Designing a minibinder against a Galerina marginata lectin domain

The starting design is a helical minibinder of 66 residues that lays its first helix, the following loop and part of its third helix against a ricin B lectin domain-containing protein from Galerina marginata.

Target sequence: MSLAPGIYLIRNRKTGFYIVPNNKTSSGDLVTTIKIGDQVPKEAKLTVSVDRTGVYTIESDSNLSVADSGKTDKNGKRYLEWQEGDYQWSIKAASTGLWNIKLVNDPKFAADNFTIGRNVILVENGDASETRWEFVSSG

Starting design: MKTLEEYKEEFKEDLPEFYKMAKYQLFYDRGGGYLSDEEQKKIIKENPDQLKQLEKDFILEYGENQ

Predicted starting complex, target first:
């Protein structure tokens, strides 16, 4: 089973929080998560695309891409940032309705947890609920 | 189970970040994400109790999940 391209809300299984750009997001800003109630912010609707090789991109409405920053935060956790250009991801079904978001060439998985800054990080174990994401169609 | 005050002391160097994230969440709750600086200031001024509650929630949530 493969994830269809489209416009999604992307919600973490562990936290229930959604990936969003920050207000006035610029290249280099942290990829963070928020709680969403009954009113869905426009910027939480992310465009997921896939190429012929099955490689995905995740873009904001301002065309910034979810990307590995290549950097670590003060707690030693590698984190994601918004970047110009198309950053490539492997998105694979982990179980019914739940997906991993993984680096194409590395066993590092996007994860959310209850962090101080609510930043999305990369972890090496894709089996835990913090690495499980729901892609909720928002089209 | 620690109290809010115990967590605030334990995480005192991180309190500004908890406040920043509480503001960010407040902006989404009250106005969505695309707010001018003036709209943000207005929302903060009009919702002091909600902002305090969000900050408390973030501190407790972080402390309970360590």
């Amino acid at each position: 089973m493969s994830l269809a391209p489209g416009i999604y809300l992307i919600r973490n299984r562990k936290t229930g929080f959604y990936i969003v750009p920050n207000n006035k997001t610029s290249s280099g800003d942290l990829v963070t998560t928020i709680k969403i109630g009954d009113q869905v912010p426009k910027e939480a609707k992310l465009t997921v695309s896939v190429d012929r090789t099955g490689v995905y991109t995740i873009e904001s409405d301002s065309n910034l891409s979810v990307a590995d920053s290549g950097k670590t935060d003060k707690n030693g956790k590698r984190y994601l940032e918004w970047q110009e250009g198309d950053y490539q991801w492997s998105i694979k079904a982990a179980s019914t309705g739940l997906w991993n978001i993984k680096l194409v060439n590395d066993p590092k998985f996007a994860a959310d947890n209850f962090t101080i800054g609510r930043n999305v990080i990369l972890v090496e174990n894709g089996d835990a609920s913090e690495t499980r994401w729901e892609f909720v169609s928002s089209g | 189970m620690k109290t809010l005050e115990e967590y605030k002391e334990e995480f005192k160097e991180d309190l500004p970040e908890f406040y920043k994230m509480a503001k960010y969440q407040l902006f989404y709750d009250r106005g969505g994400g695309y707010l001018s600086d003036e709209e943000q200031k207005k929302i903060i001024k009009e919702n002091p109790d909600q902002l305090k509650q969000l900050e408390k929630d973030f501190i407790l949530e972080y402390g309970e999940n360590q």

Along helix 1, the binder's Asp14 pairs with target Lys74, while its Glu17, Phe18 and Met21 cover the target loop from Ile116 to Arg118. Farther on, binder Tyr28 settles among target Val20, Ile34, Pro41 and Glu43, and Tyr34 in the binder's loop reaches target Asp61. All structures and changes in binding described here come from prediction, with nothing measured.

1. What do M21V and E61D do to the starting design? The calculation favors this mutant, which becomes the current lead. In helix 1, valine covers target Gly117 and Arg118 as methionine did, with a shorter, less flexible side chain. In helix 3, the binder's Glu61 only grazed target Phe17, Lys35 and Phe114, whereas aspartate rests against Phe114. More compact side chains may fit better, but neither mutation is tested alone.

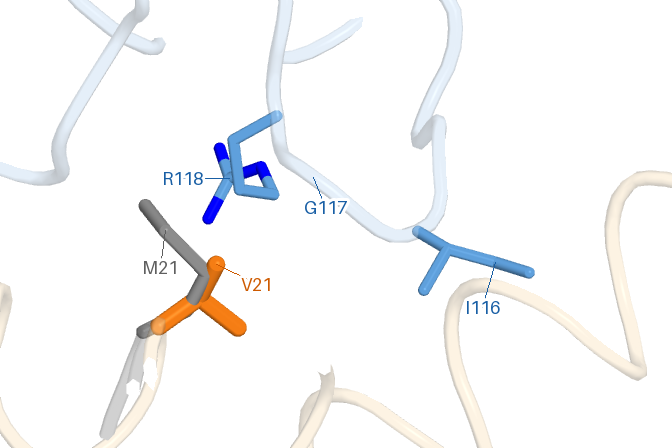
M21V beside target Ile116, Gly117 and Arg118, with the old side chain gray, the new one orange and the target's residues blue. Each close-up shows one of several predicted models, with close polar atoms joined by dashes; the description keeps to bonds found in a majority of the models.

2. What happens when Q25N and Q40N shorten two glutamines? The mutant is strongly disfavored, and the calculation cannot place it reliably on the target. Binder Gln25 lay against target Lys35 and hydrogen-bonded to its backbone, while Gln40, in binder helix 2, merely brushed target Lys24. Asparagine keeps the amide but has less reach, so losing the backbone bond is a plausible cause.

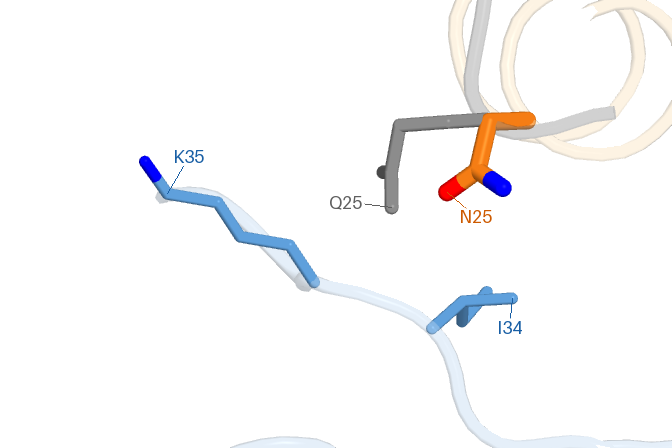
Q25N with target Ile34 and Lys35.

3. How does the lead respond to Y24H and Q40R? The pair is favored by the calculation and carried forward. Binder His24 keeps the tyrosine's contact with target Asn22 and adds a hydrogen bond to target Thr32, suggesting that a small polar ring suits this patch. Binder Arg40 bonds to the backbone of target Asn23, though it brings a positive charge near target Lys24, and binder Leu35 loses its backbone bond to Asn23. Either mutation could supply the gain.

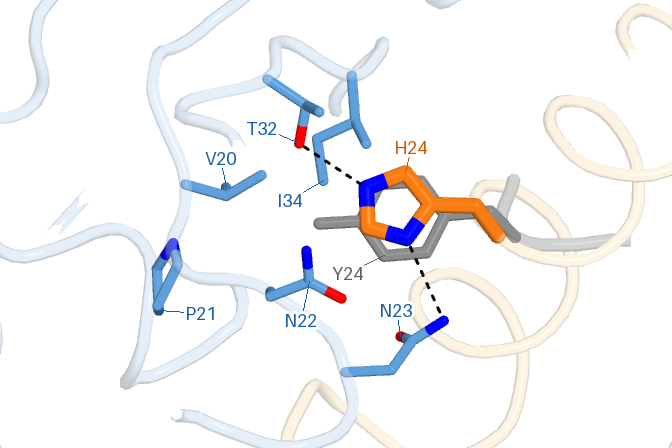
Y24H among target Asn22, Asn23, Thr32 and Ile34.

4. Where do H24T and G32A leave the design? They are disfavored, so the current lead stands. Threonine at binder position 24 hardly reaches target Asn22 and makes no bond to target Thr32, probably because it is too short. Binder Ala32 skims target Glu43 just as glycine did, although nearby Tyr34 in the same loop loses contact with target Pro21.

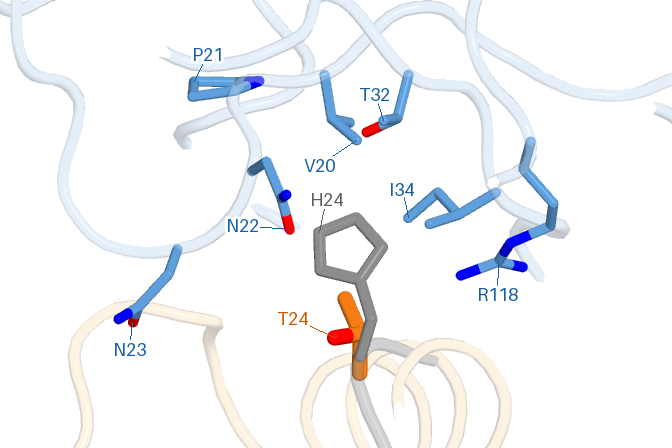
H24T with target Asn22, Thr32 and Ile34.

5. What follows from F58E and D61R, both in helix 3? The calculation favors them, and this mutant takes over as the lead. Binder Phe58 leaned on target Phe17 and Arg118; glutamate instead forms a salt bridge with that arginine. Binder position 61 leaves target Phe114 to lie against target Phe17 and hydrogen-bond to target Asn113. The new arginine is close to target Arg118, a repulsion that the glutamate may offset. Binder Gln25 also gains a bond to Arg118, so the benefit may belong to the whole polar network.

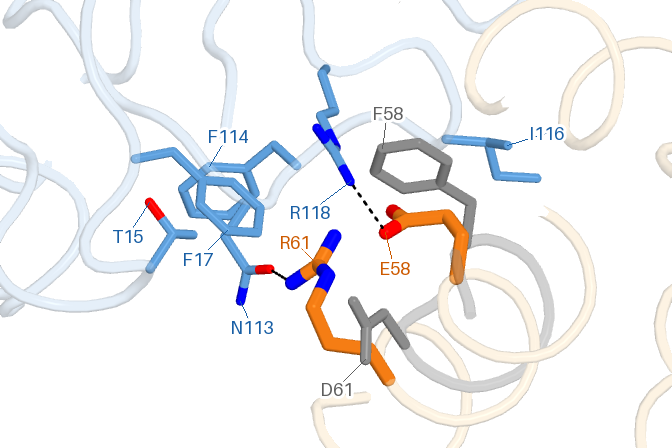
D61R and F58E near target Phe17, Asn113, Phe114 and Arg118.

6. How do L4F and H24R compare with that lead? This mutant is disfavored and set aside. Binder position 4 has no lasting contact with the target as either residue. Binder Arg24 touches target Thr32 and reaches the backbone of target Gly117, but gives up the hydrogen bonds that histidine makes to target Asn22 and Thr32. The long side chain seems a poorer match than the compact ring.

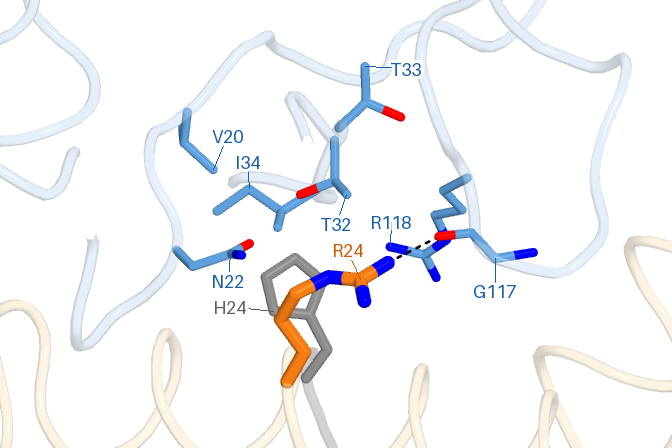
H24R with target Asn22, Thr32, Ile34 and Gly117.

7. What is the effect of H24L with E58R? The calculation strongly disfavors the combination and finds no dependable bound arrangement. Leucine's side chain cannot make the hydrogen bonds of binder His24, and arginine at binder position 58 would face target Arg118 with a like charge where there was a salt bridge. Both are reasonable explanations, and this mutant cannot separate them.

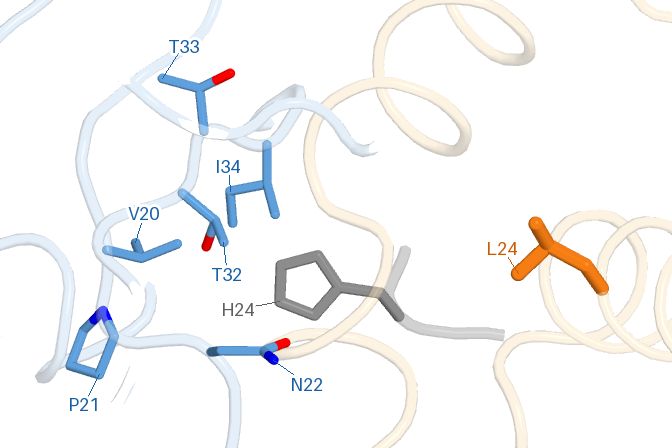
H24L laid onto the lead's pose, near target Asn22, Thr32 and Ile34.

8. What if D14I and Y34F remove two polar groups? The result is strongly disfavored. Binder Ile14 still touches target Ile116 but cannot replace aspartate's salt bridge to target Lys74. Lacking the tyrosine hydroxyl, binder Phe34 loses the hydrogen bond to target Asp61; it stays on target Thr25 and Glu43 but leaves Pro21 and Lys24. Nonpolar contact apparently does not make up for the lost polar links.

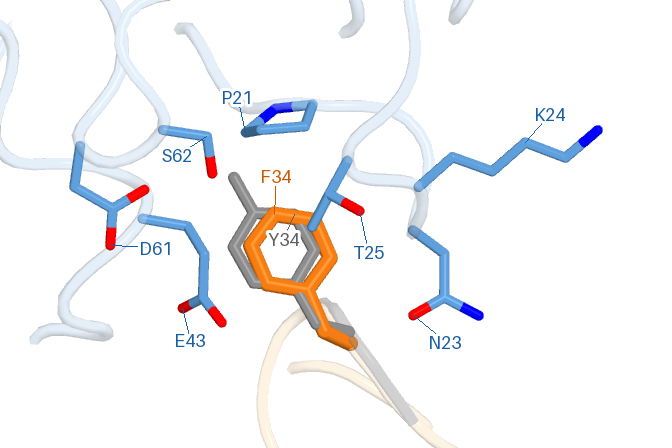
Y34F among target Pro21, Lys24, Thr25, Glu43 and Asp61.

9. How do F18Y and N65D fare? They are heavily disfavored by the calculation, leaving the binder's placement uncertain. Binder Phe18 rested on target Ile116, where an added hydroxyl might be hard to accommodate. Binder Asn65 made only glancing contact with target Lys14 and Asn113. Without a trustworthy structure, the cause stays open.

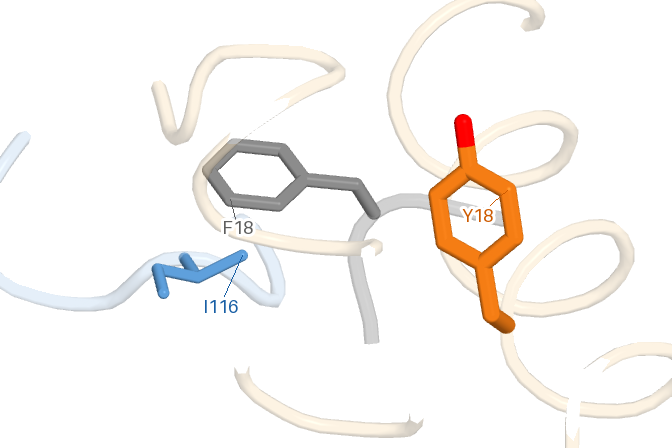
F18Y laid onto the lead's pose, beside target Ile116.

10. What comes of pairing Y34K with R61L? The calculation disfavors this mutant by a wide margin. Binder Lys34 forms a salt bridge with target Asp61 and a hydrogen bond to target Ser62, yet abandons the ring's contacts with target Pro21, Lys24 and Thr25. Binder Leu61 lies against target Phe17 and Phe114 without arginine's bond to Asn113. New charge pairs need not repay what a mutant gives up.

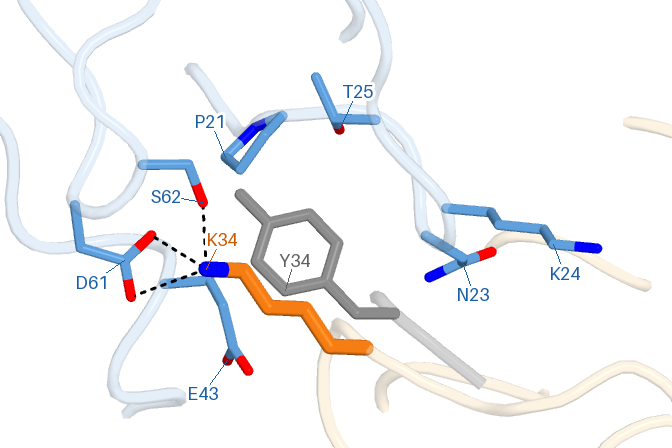
Y34K with target Pro21, Thr25, Glu43, Asp61 and Ser62.

11. What do Y62R and Q66L change near the binder's C terminus? Together they are strongly disfavored. Binder Arg62 touches target Ile116 as tyrosine did, and binder Leu66 loses only a faint contact with target Asn113. These local changes explain little. Farther away, binder Phe18 leaves target Ile116 and binder His24 loses a bond to target Asn22, which may indicate a shift in how helix 1 sits.

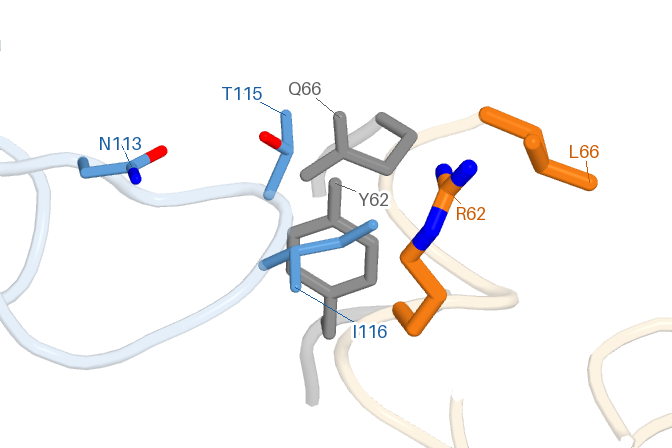
Y62R and Q66L near target Asn113, Thr115 and Ile116.

12. How does a mutant with V21D and Y34L perform? It is disfavored relative to the current lead. Binder Asp21 keeps valine's contacts and adds a hydrogen bond to the backbone of target Gly117. Binder Leu34 remains on target Thr25 and Glu43, bonding to the latter through its backbone, but loses target Pro21, Lys24 and Asp61. The missing tyrosine could account for the decline, as could the cost of partly burying a charge.

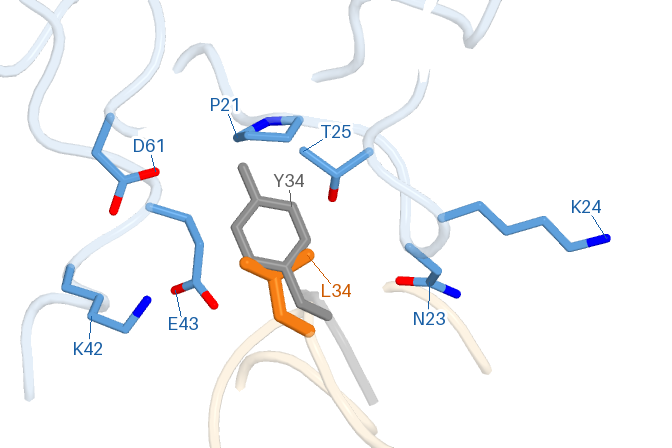
Y34L among target Pro21, Lys24, Thr25, Glu43 and Asp61.

13. What happens with Y28M and E58W? The calculation strongly disfavors them. Binder Met28 still meets target Ile34, Pro41 and Glu43, but lacks tyrosine's contact with target Val20 and its bond to the backbone of target Pro21. Binder Trp58 lies against target Phe114 and Arg118 and bonds to the Ile116 backbone, at the expense of the salt bridge. Binder His24 also loses hydrogen bonds, so the added bulk appears to be a poor trade for several polar links.

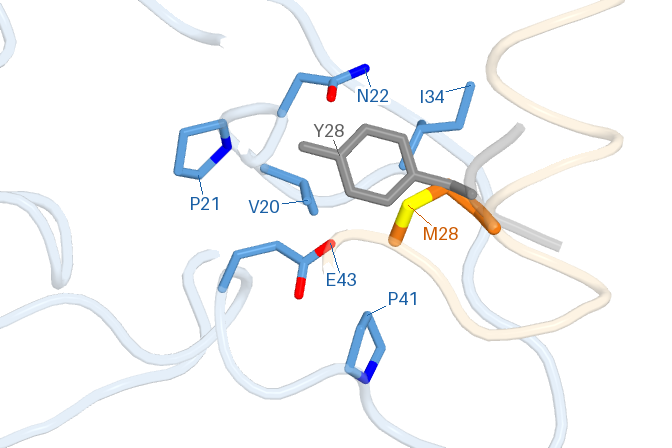
Y28M with target Val20, Pro21, Ile34, Pro41 and Glu43.

14. What if V21N and G32N introduce two asparagines? This mutant is strongly disfavored. Binder Asn21 bonds to the backbone of target Ile116 and stays on Arg118, but no longer covers Gly117. Binder Asn32 makes no persistent target contact, and replacing glycine may strain the loop. Bonds from binder His24 to target Asn22 and from binder Arg61 to target Asn113 also disappear.

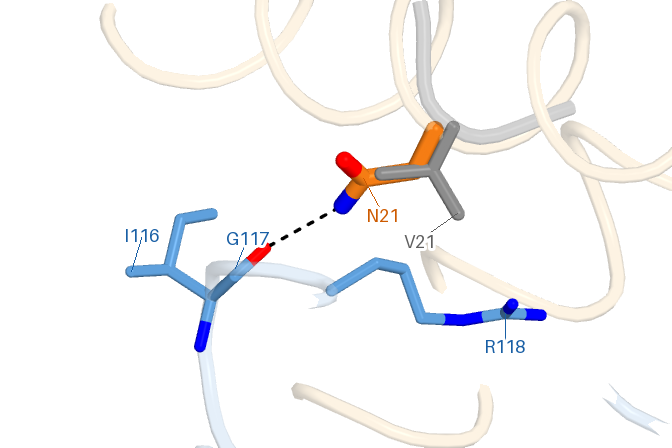
V21N beside target Ile116, Gly117 and Arg118.

15. How does trimming helix 3 with E58D and R61A turn out? The calculation disfavors the shorter pair. Binder Asp58 preserves the salt bridge to target Arg118, while binder Ala61 touches target Phe114 in place of arginine's contacts with Phe17 and Asn113. Binder His24 also loosens its contact with target Asn22 and Ile34. Keeping the charge pair alone seems insufficient to match the lead.

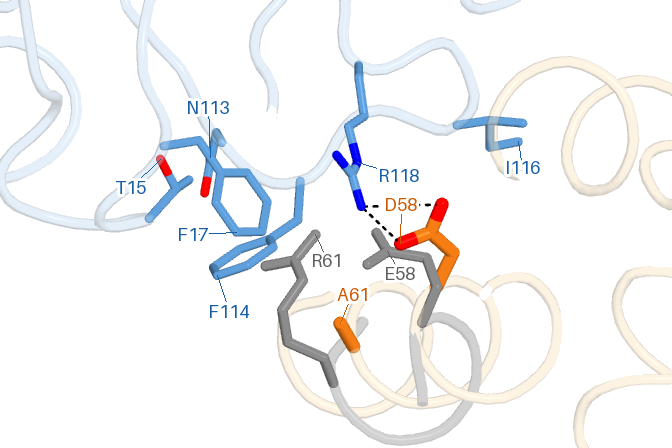
R61A and E58D near target Phe17, Asn113, Phe114 and Arg118.

16. What do E17D and V21I do in helix 1? They are strongly disfavored by the calculation. Binder Asp17 stays on target Ile116 and gains a salt bridge with target Lys74, but leaves Gly117. Binder Ile21 touches the same residues as valine. Binder His24 and Arg61 lose bonds to target Asn22 and Asn113, respectively, though the contacts do not fully explain so large an effect from conservative mutations.

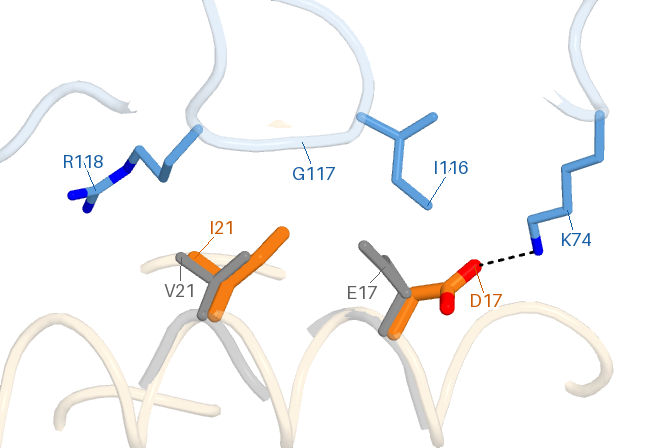
V21I and E17D with target Lys74, Ile116, Gly117 and Arg118.

17. What results from D14S with Q25F? The mutant is heavily disfavored, and no reliable complex emerges. Serine lacks the charge that paired binder Asp14 with target Lys74. Phenylalanine cannot reproduce the hydrogen bonds from binder Gln25 to target Arg118 and the Lys35 backbone. Either loss might unsettle helix 1.

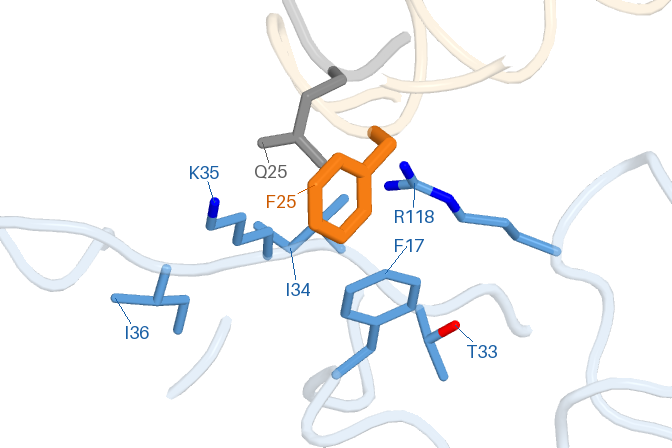
Q25F laid onto the lead's pose, near target Phe17, Ile34, Lys35 and Arg118.

The best design overall is mutant 5, which differs from the start by M21V, Y24H, Q40R, F58E and E61R, the last by way of aspartate. The calculation strongly favors it over the starting design and models its interface with confidence.

Final design: MKTLEEYKEEFKEDLPEFYKVAKHQLFYDRGGGYLSDEERKKIIKENPDQLKQLEKDEILRYGENQ

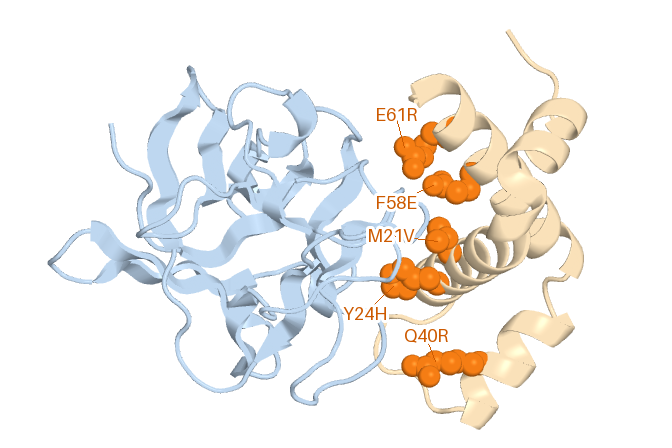
The whole final complex, with the target pale blue, the binder pale orange and the side chains that differ from the start as orange spheres.

Since the mutations came in pairs, preferences at single positions are inferences. The predictions favor a binder whose first helix covers the target's Ile116 to Arg118 loop with Glu17, Phe18 and a compact Val21, helped by Tyr62 from helix 3. Around that patch they favor polar groups of suitable reach: an acid at binder position 14 for target Lys74, histidine at 24 for target Asn22 and Thr32, and glutamine at 25 for the target's Lys35 backbone. Tyrosines at binder positions 28 and 34 combine broad ring contact with hydrogen bonds to the target's Pro21 backbone and Asp61. In helix 3, the favored pairing is glutamate at 58, facing target Arg118, with arginine at 61, reaching target Phe17 and Asn113.

The predictions disfavor mutants that replace the interface tyrosines, His24 or the loop's Gly32, shorten Gln25, or remove the acids at binder positions 14 and 58. A new salt bridge or hydrogen bond is no guarantee of better predicted binding when existing contacts are lost along with it.